Target, a carrier domain-containing protein from *Nocardia arthritidis*: MVLMNTENVSAESIADNLEARVRRIGQIDANEIEFNRSVHLFEMGYLDSMGAVRLIEFIEGTYCLKLSEEQLNDSTFRSINGMARIVANILSQRNVA
Starting binder, a nanobody: QVQLQESGGGLVQAGGSLRLSCTASGRTSSSWLNGWFRQAPGKEREFVATVLGALGITDYADSVKGRFTISRDNAKNTVYLQMNSLKPEDTAVYYCAALPPGRFLGGGQYVYWGQGTQVTVSS

In silico complex, binder last:
Amino acid sequence: MVLMNTENVSAESIADNLEARVRRIGQIDANEIEFNRSVHLFEMGYLDSMGAVRLIEFIEGTYCLKLSEEQLNDSTFRSINGMARIVANILSQRNVA
Amino acid sequence: QVQLQESGGGLVQAGGSLRLSCTASGRTSSSWLNGWFRQAPGKEREFVATVLGALGITDYADSVKGRFTISRDNAKNTVYLQMNSLKPEDTAVYYCAALPPGRFLGGGQYVYWGQGTQVTVSS
């Protein structure tokens, strides 16, 4: 059994993964000028509710974690960078305890 | 195991309002994706609205934006569709649907469906 090694996972590498997946889910053109890692994905219309579910499932599967309702309600869990920070924080806490 | 029960359908004059309810029997949460769909006779089922309560996200079909509002009451385990300014074109059987977290198989198909409730809008 091979477990994911979370000690090598940075917020930047998480953001890389999230951007690639968000672009695929939302069918976002490489030339989309308003899209970046800081935009509100849902208010800007890049992902809808089903897209959000797909992204959450991707995050939980990729990093072997569960997002709590508190984390989902966090106002920063709306952009790639905000999501990456929340995920990175979860992963760093797994290794401290 | 979850079962969905719609209520609130009926006959209404054009310009009127109806509120549909969808109550779940069993465990659900704000992390579930809830949706409303409709199907007119001889037509394919079409998306109406969704809500993902945990993120506060709602989505609407263009044909209903500004007229319909989806919401969720977590305490009552119930999803609502408030339908205002109804048009004859809104006549259909309305179905509620739910997708629990972790069950997104086959490209985003909803897992649980209600039996449907008829909405008829007369001119």

The nanobody sits on a surface built from target helices and loops. Its CDR2 carries much of the contact: Leu55 lies against target Phe42, Leu72, Phe77 and Arg78, while Asp59 hydrogen-bonds to Ser49. CDR1 adds Leu33, against Ser49, Met50 and Val53, and Ser30, hydrogen-bonded to Glu69. CDR3 covers Met50 and Glu57 with Leu99, Phe104 and Tyr110. Residues are numbered straight along each chain, not by an antibody scheme. All structures and binding outcomes here are computed; none has been measured. Each mutant is compared with the best design so far, the parent.

What happens if Leu55 to Gln puts a polar side chain in the middle of CDR2? The mutant is predicted to bind worse. In the parent, Leu55 packs against target Phe42, Leu72, Phe77 and Arg78, and its backbone hydrogen-bonds to Arg78. The mutant gives no reliable pose, so its new contacts are unknown. A likely reason is that Gln is too polar for such greasy neighbours. The parent stays.

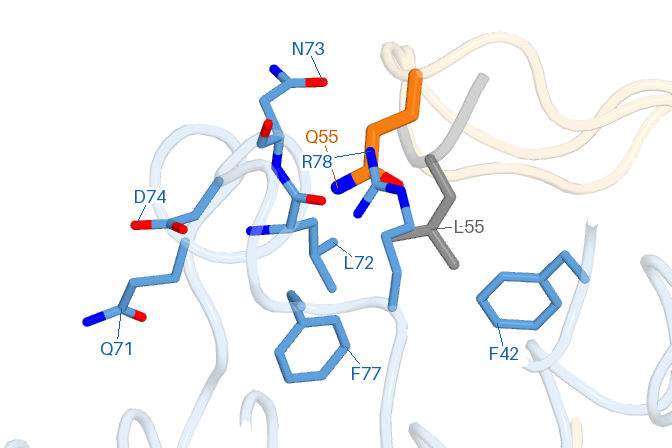
Leu55 to Gln, with the old side chain in gray, the new one in orange and target residues including Phe42, Leu72, Phe77 and Arg78 in blue. Only one of the repeated predictions is pictured each time, with dashes for its possible hydrogen bonds; the discussion ignores those that don't recur across predictions.

Can CDR3 take Leu99 to Ile together with Tyr110 to His? Computed binding goes down, and the parent is kept. Both original side chains pack on target Met50; where the replacements would settle, the model cannot say with confidence. His is smaller and more polar than Tyr, which may suit Met50 less well, but the pair does not show which mutation does the harm.

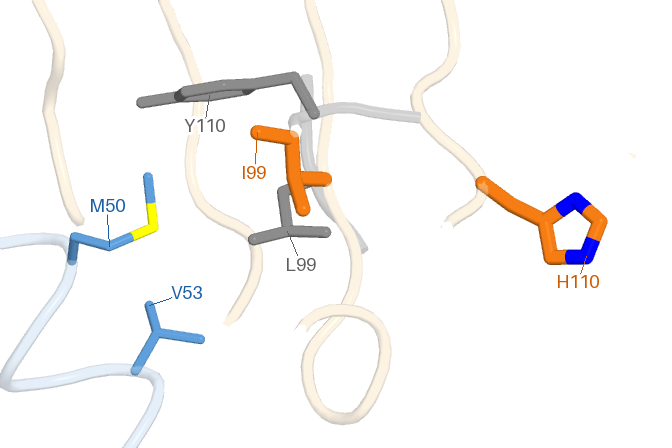
Leu99 to Ile and Tyr110 to His, shown with target Met50 and Val53.

What if Phe104 to Tyr is joined by Tyr110 to Asn, also in CDR3? The modelled interaction gets much weaker, so the parent remains. Phe104 packs on target Met50, Arg54 and Glu57 and makes a backbone hydrogen bond to Glu57, while Tyr110 packs on Met50. No trustworthy arrangement replaces these contacts. Asn lacks the aromatic ring that Tyr110 offers Met50, a possible cause, though the two mutations are not separated.

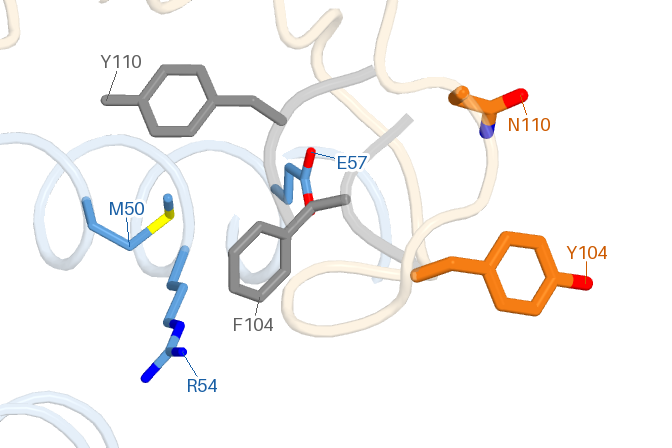
Phe104 to Tyr and Tyr110 to Asn, near target Met50, Arg54 and Glu57.

Would more aromatic surface help, with Leu33 to Phe in CDR1 and Asp59 to Phe in CDR2? The pair is predicted to be strongly deleterious, and the parent stands. Leu33 packs on target Ser49, Met50 and Val53; Asp59 packs on Asp48 and hydrogen-bonds to both the side chain and the backbone of Ser49. The mutant's pose is too uncertain to read. Phe cannot replace Asp59's side-chain hydrogen bonds, which probably contributes, but Leu33's share is unresolved.

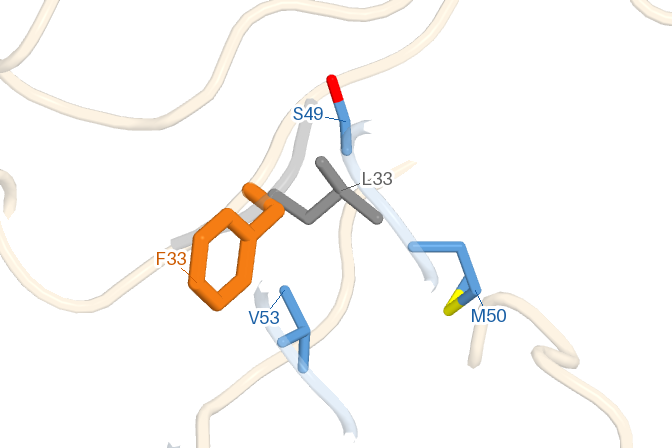
Leu33 to Phe, shown with target Ser49, Met50 and Val53.

How does the design respond to Ser30 to Leu in CDR1 plus Leu99 to Gly in CDR3? Predicted affinity decreases sharply, leaving the parent in place. Ser30 starts with a hydrogen bond to target Glu69, and Leu99 packs on Met50. The mutant has no dependable pose. One mutation removes a polar group and the other a whole greasy side chain; either loss, or both, could explain the drop.

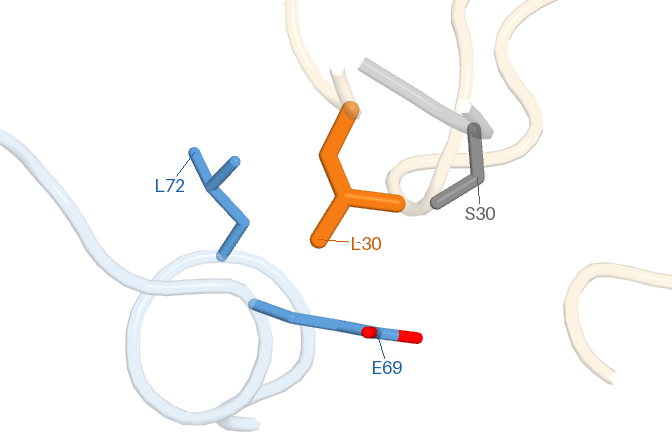
Ser30 to Leu, shown with target Glu69 and Leu72.

Is Leu33 to Ile tolerated alongside Pro100 to Lys? This mutant is predicted to bind far worse, and the parent is retained. Leu33 packs on target Ser49, Met50 and Val53, whereas Pro100 in CDR3 only grazes Glu57. Lys might have been expected to suit that acidic neighbour, yet no clear pose emerges to test the idea. The contacts do not explain the size of the loss or assign it to either mutation.

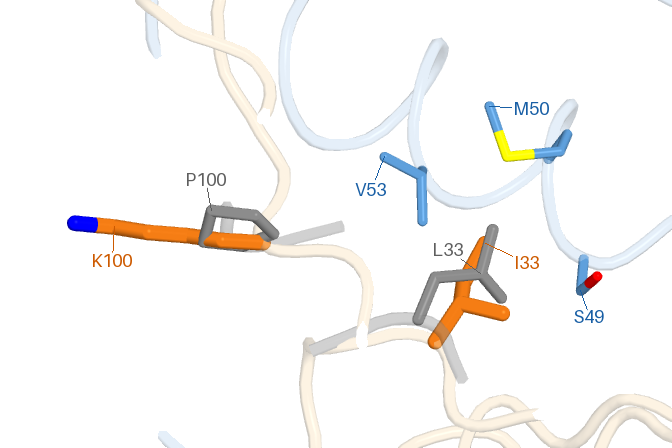
Leu33 to Ile and Pro100 to Lys, shown with target Ser49, Met50 and Val53.

What does Gly53 to Ser do in CDR2? The mutation is predicted to be beneficial, and Ser53 is carried into the new parent. Position 53 is only loosely near target Asn73, both before and after. Elsewhere, the binder's Asp59 now comes close to target Asp48, a like-charge pairing that should not help by itself. The contacts therefore leave the gain unexplained.

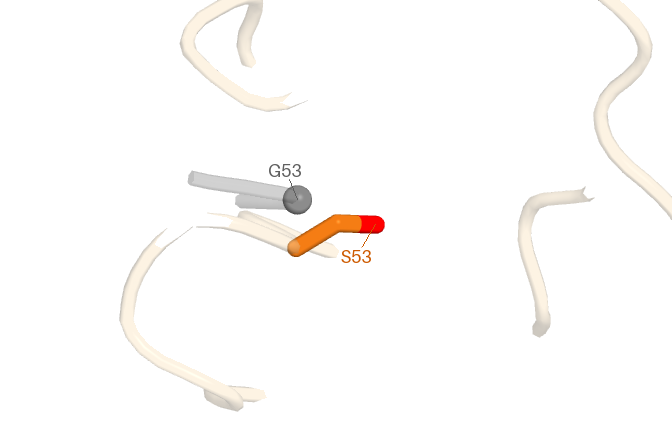
Gly53 to Ser, with no target residue close enough to be drawn.

Could charge work in CDR3, with Phe104 to Glu and Tyr110 to Arg? Computed binding falls heavily, so the Ser53 parent is kept. In this parent, Phe104 packs on target Val53 and Glu57, and Tyr110 touches Met50 only lightly. The mutant's placement is unclear. Glu104 would bring negative charge towards Glu57, a plausible penalty, but Arg110 changes at the same time and its effect cannot be separated.

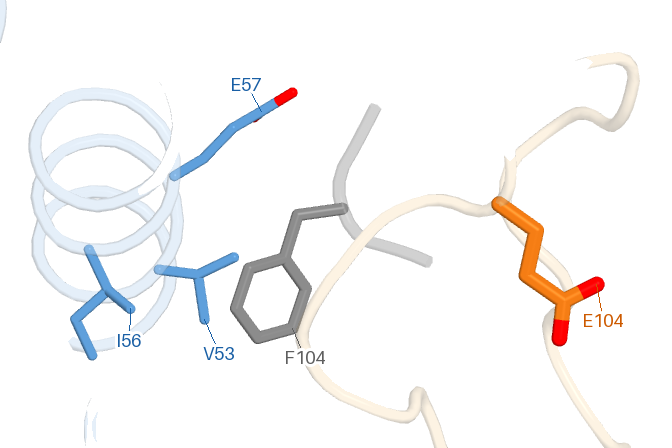
Phe104 to Glu, shown with target Val53, Ile56 and Glu57.

What about greasier choices, Ser53 to Val and Phe104 to Leu? The pair is predicted to be neutral, and the parent does not change. Val53 is still only loosely near target Asn73. Leu104 packs on Met50, Val53, Arg54 and Glu57 and gains a backbone hydrogen bond to Glu57. Leu probably keeps enough greasy surface to stand in for Phe here, though the extra contacts bring no predicted gain.

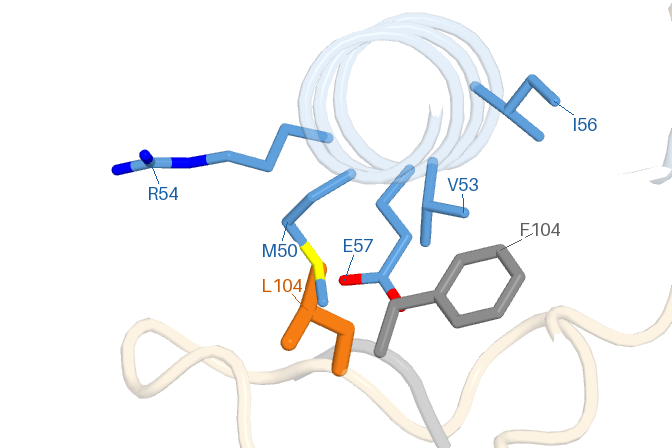
Phe104 to Leu, shown with target Met50, Val53, Arg54, Ile56 and Glu57.

Can CDR2 be trimmed, with Leu55 to Gly and Asp59 to Ser? The modelled interaction becomes far weaker, and the parent holds. Leu55 packs on target Phe42, Leu72, Phe77 and Arg78; Asp59 packs on Asp48 and Ser49 and hydrogen-bonds to Ser49. No convincing pose shows what survives. Gly has no side chain to fill Leu55's place, a likely part of the loss, while the cost of Ser59 stays hidden in the pair.

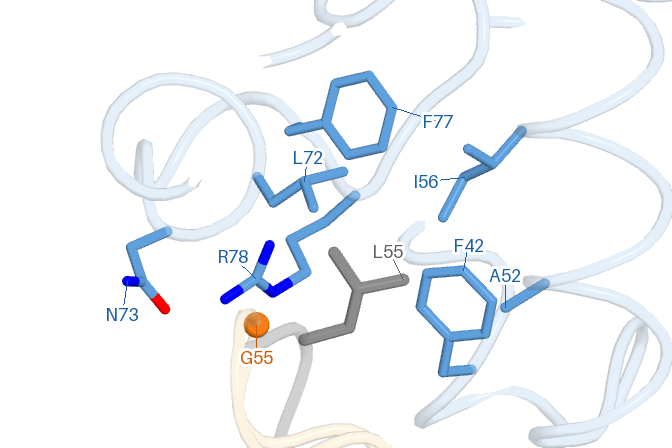
Leu55 to Gly, shown with target residues including Phe42, Leu72, Phe77 and Arg78.

Do Ser29 to Phe in CDR1 and Leu52 to Glu in CDR2 find new partners? The mutant is predicted to bind far worse, and the parent carries on. Ser29 lies loosely near target Glu69, and Leu52 lightly touches Ser49, Ala52 and Val53. Their replacements cannot be placed with confidence. A charged Glu probably sits badly beside Ala52 and Val53, but Phe29 could also be at fault.

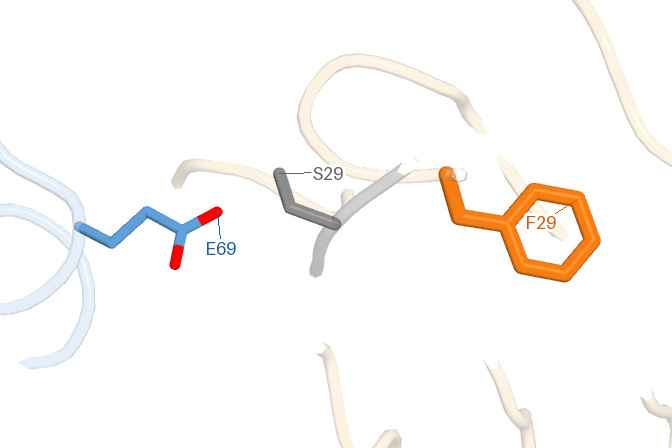
Ser29 to Phe, shown with target Glu69.

What if the same CDR1 position becomes acidic, Ser29 to Asp, with Gly102 to Ser in CDR3? Predicted affinity increases, and both mutations join the parent. Asp29 packs on target Glu69 despite the like charges, Ser102 packs on Glu57, and the binder's Ser30 gains a hydrogen bond to Asn73. Against that, Leu55 no longer packs on Arg78, nor Phe104 on Val53. This mixed picture does not say which mutation helps.

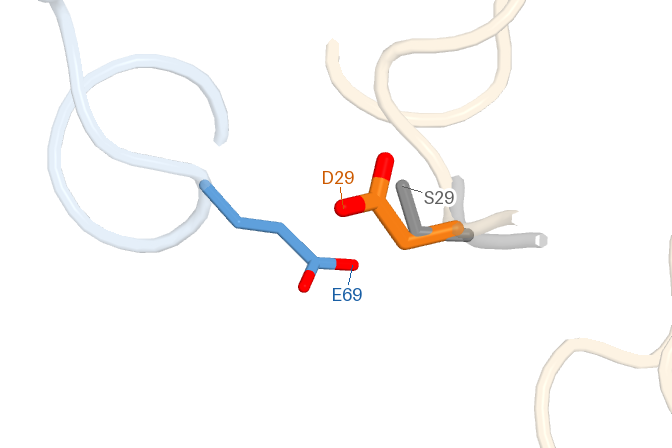
Ser29 to Asp, shown with target Glu69.

Does CDR3 benefit from Pro101 to Val with Phe104 to Glu? The combined effect is predicted to be neutral, so neither mutation is kept. Neither original residue has a steady target contact in this parent. Val101 packs on target Val53 and Ile56, a natural greasy match, while Glu104 only nears Lys66. The binder's Arg103 also gains a backbone hydrogen bond to Glu60, yet the added contacts yield no predicted advantage.

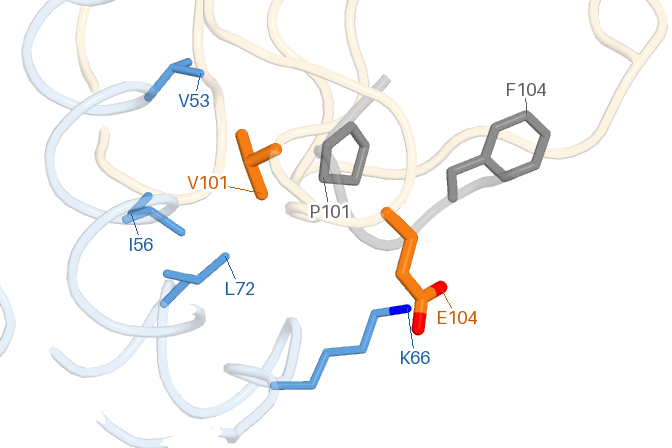
Pro101 to Val and Phe104 to Glu, shown with target Val53, Ile56, Lys66 and Leu72.

And Pro101 to Val with Trp32 to Phe in CDR1? This mutant is predicted to bind worse, and the parent stays. Phe32 packs on target Val53, Ile56 and Leu72, where Trp32 had no steady contact, and Leu55 packs on Arg78 again. But Asp29 loses its packing on Glu69, and Ser30 its backbone hydrogen bond there. Those losses may outweigh the new greasy contacts; the two mutations remain unseparated.

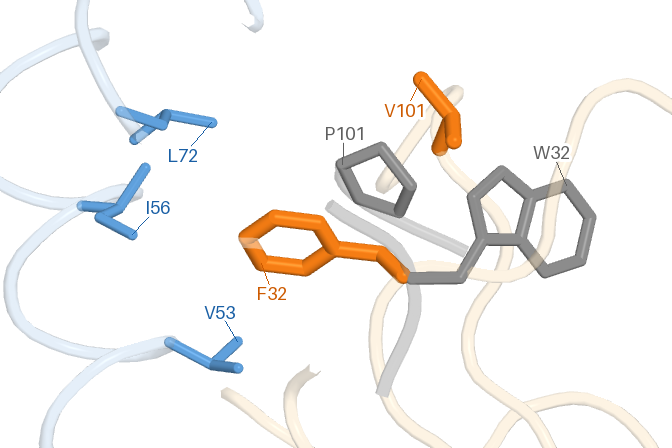
Trp32 to Phe and Pro101 to Val, shown with target Val53, Ile56 and Leu72.

How does Pro101 to Val fare with Leu99 to Arg? Computed binding goes up, and Arg99 and Val101 enter the parent. Leu99 had only brushed target Met50; Arg99 forms a salt bridge with Glu57. Val101 packs on Val53, Ile56 and Glu57, with a backbone hydrogen bond to Lys66. Ser102 now makes a backbone hydrogen bond to Glu57, while Arg103's side chain hydrogen-bonds to the backbone of Glu60. Opposite charges at Arg99 and Glu57 offer a likely reason, though Val101 may share the credit.

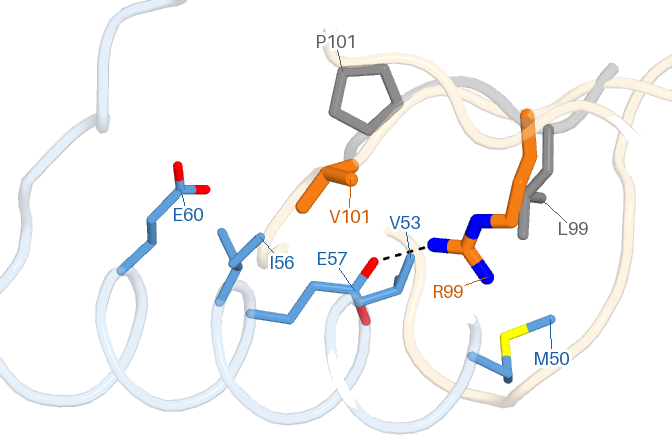
Leu99 to Arg and Pro101 to Val, shown with target Met50, Val53, Ile56, Glu57 and Glu60.

Can Leu55 to Glu work in this improved setting? It is predicted to be strongly deleterious, and the parent is unchanged. Leu55 packs on target Phe42, Leu72, Phe77 and Arg78; Glu55 instead packs on Asn73 and makes a backbone hydrogen bond to it. The binder's Asn74 gains a hydrogen bond to Glu69, but Asp29 and Ser30 lose contacts there. Giving up the greasy packing for a charged side chain is the likeliest cost.

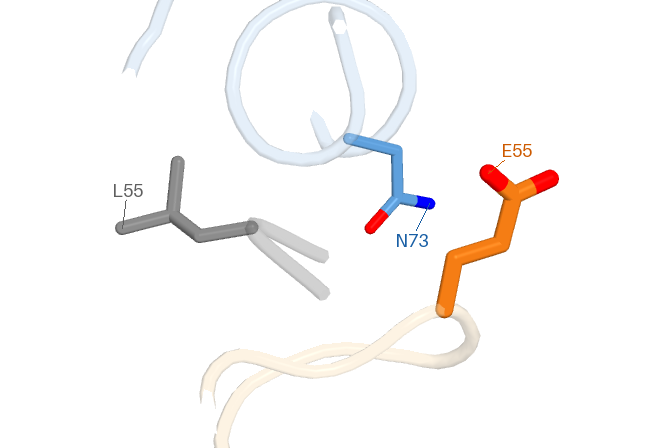
Leu55 to Glu, shown with target Asn73.

Does anything change with Ser53 to Ala and Phe104 to Glu? Predicted binding is essentially level, and the parent is kept. Neither position has a steady target contact before or after, which fits the flat result. Some neighbouring CDR3 contacts do disappear: Val101 with target Glu57, the Ser102 backbone hydrogen bond to Glu57, and Arg103 packing on Gly61.

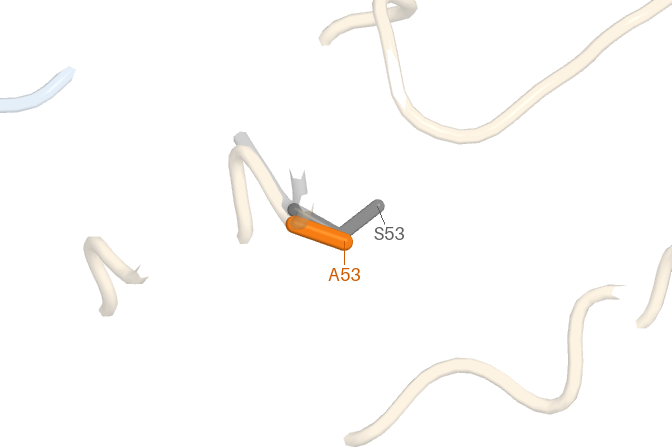
Ser53 to Ala, with no target residue close enough to be drawn.

Is the hydroxyl of Ser30 needed, or will Ser30 to Ala do? The mutation is predicted to be neutral, and Ser30 stays. Ser30 hydrogen-bonds to target Glu69 and Asn73 and packs on Glu69; Ala30 keeps only the packing. The binder's Ala54 also loses a backbone hydrogen bond to Arg78, and Val101 its packing on Glu57. Those polar contacts seem to add little to the prediction.

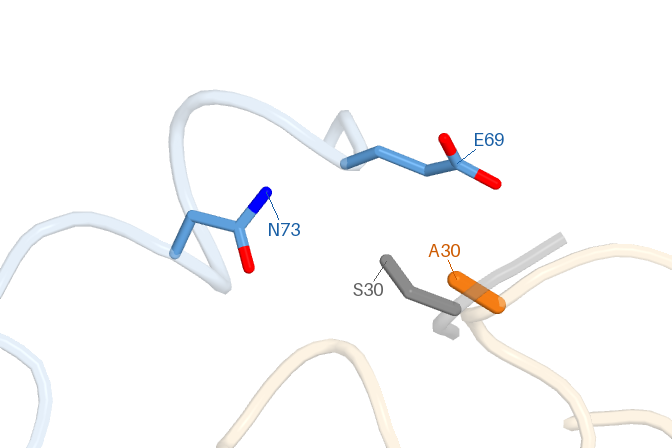
Ser30 to Ala, shown with target Glu69 and Asn73.

The best design is therefore the parent with Asp29, Ser53, Arg99, Val101 and Ser102, predicted to bind far better than the start: QVQLQESGGGLVQAGGSLRLSCTASGRTDSSWLNGWFRQAPGKEREFVATVLSALGITDYADSVKGRFTISRDNAKNTVYLQMNSLKPEDTAVYYCAARPVSRFLGGGQYVYWGQGTQVTVSS

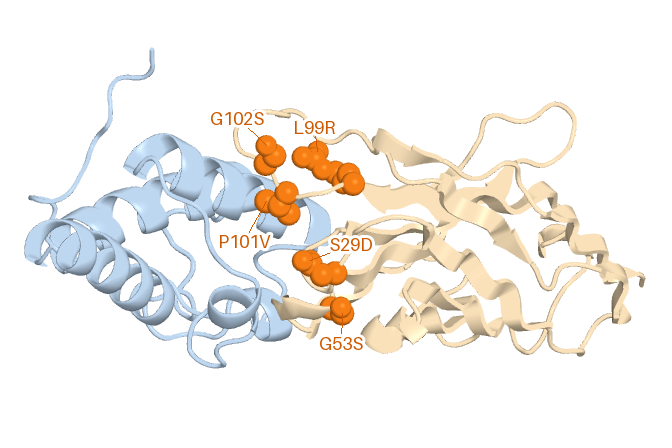
The whole final complex, with the target in pale blue, the binder in pale orange and the side chains that differ from the start as orange spheres.

What do the predictions favor against this target? Above all, a large greasy side chain at binder position 55, facing target Phe42, Leu72, Phe77 and Arg78: Gln and Glu both fail there on their own, and Gly fails in a pair. Leu33 against Met50 and Val53, and Asp59 with its hydrogen bonds to Ser49, look worth keeping, though they were only ever changed alongside other residues. The same caution applies to Tyr110 beside Met50, where His, Asn and Arg all appear in losing pairs.

In CDR3, the acidic stretch around target Glu57 and Glu60 appears to welcome positive charge, as with Arg99 and Arg103, and Val101 suits Val53 and Ile56. Val101 gains only alongside Arg99, however, so its own value is unproven. Position 104 tolerates Leu or Glu in some settings. Ser53 helps for reasons the contacts do not show, and Ser30 can lose its hydroxyl at no predicted cost. Asp29 and Ser102 help as a pair, but Asp29's closeness to Glu69 is no general case for matching like charges. The main thing to avoid is putting polar or charged groups where the target offers greasy surface.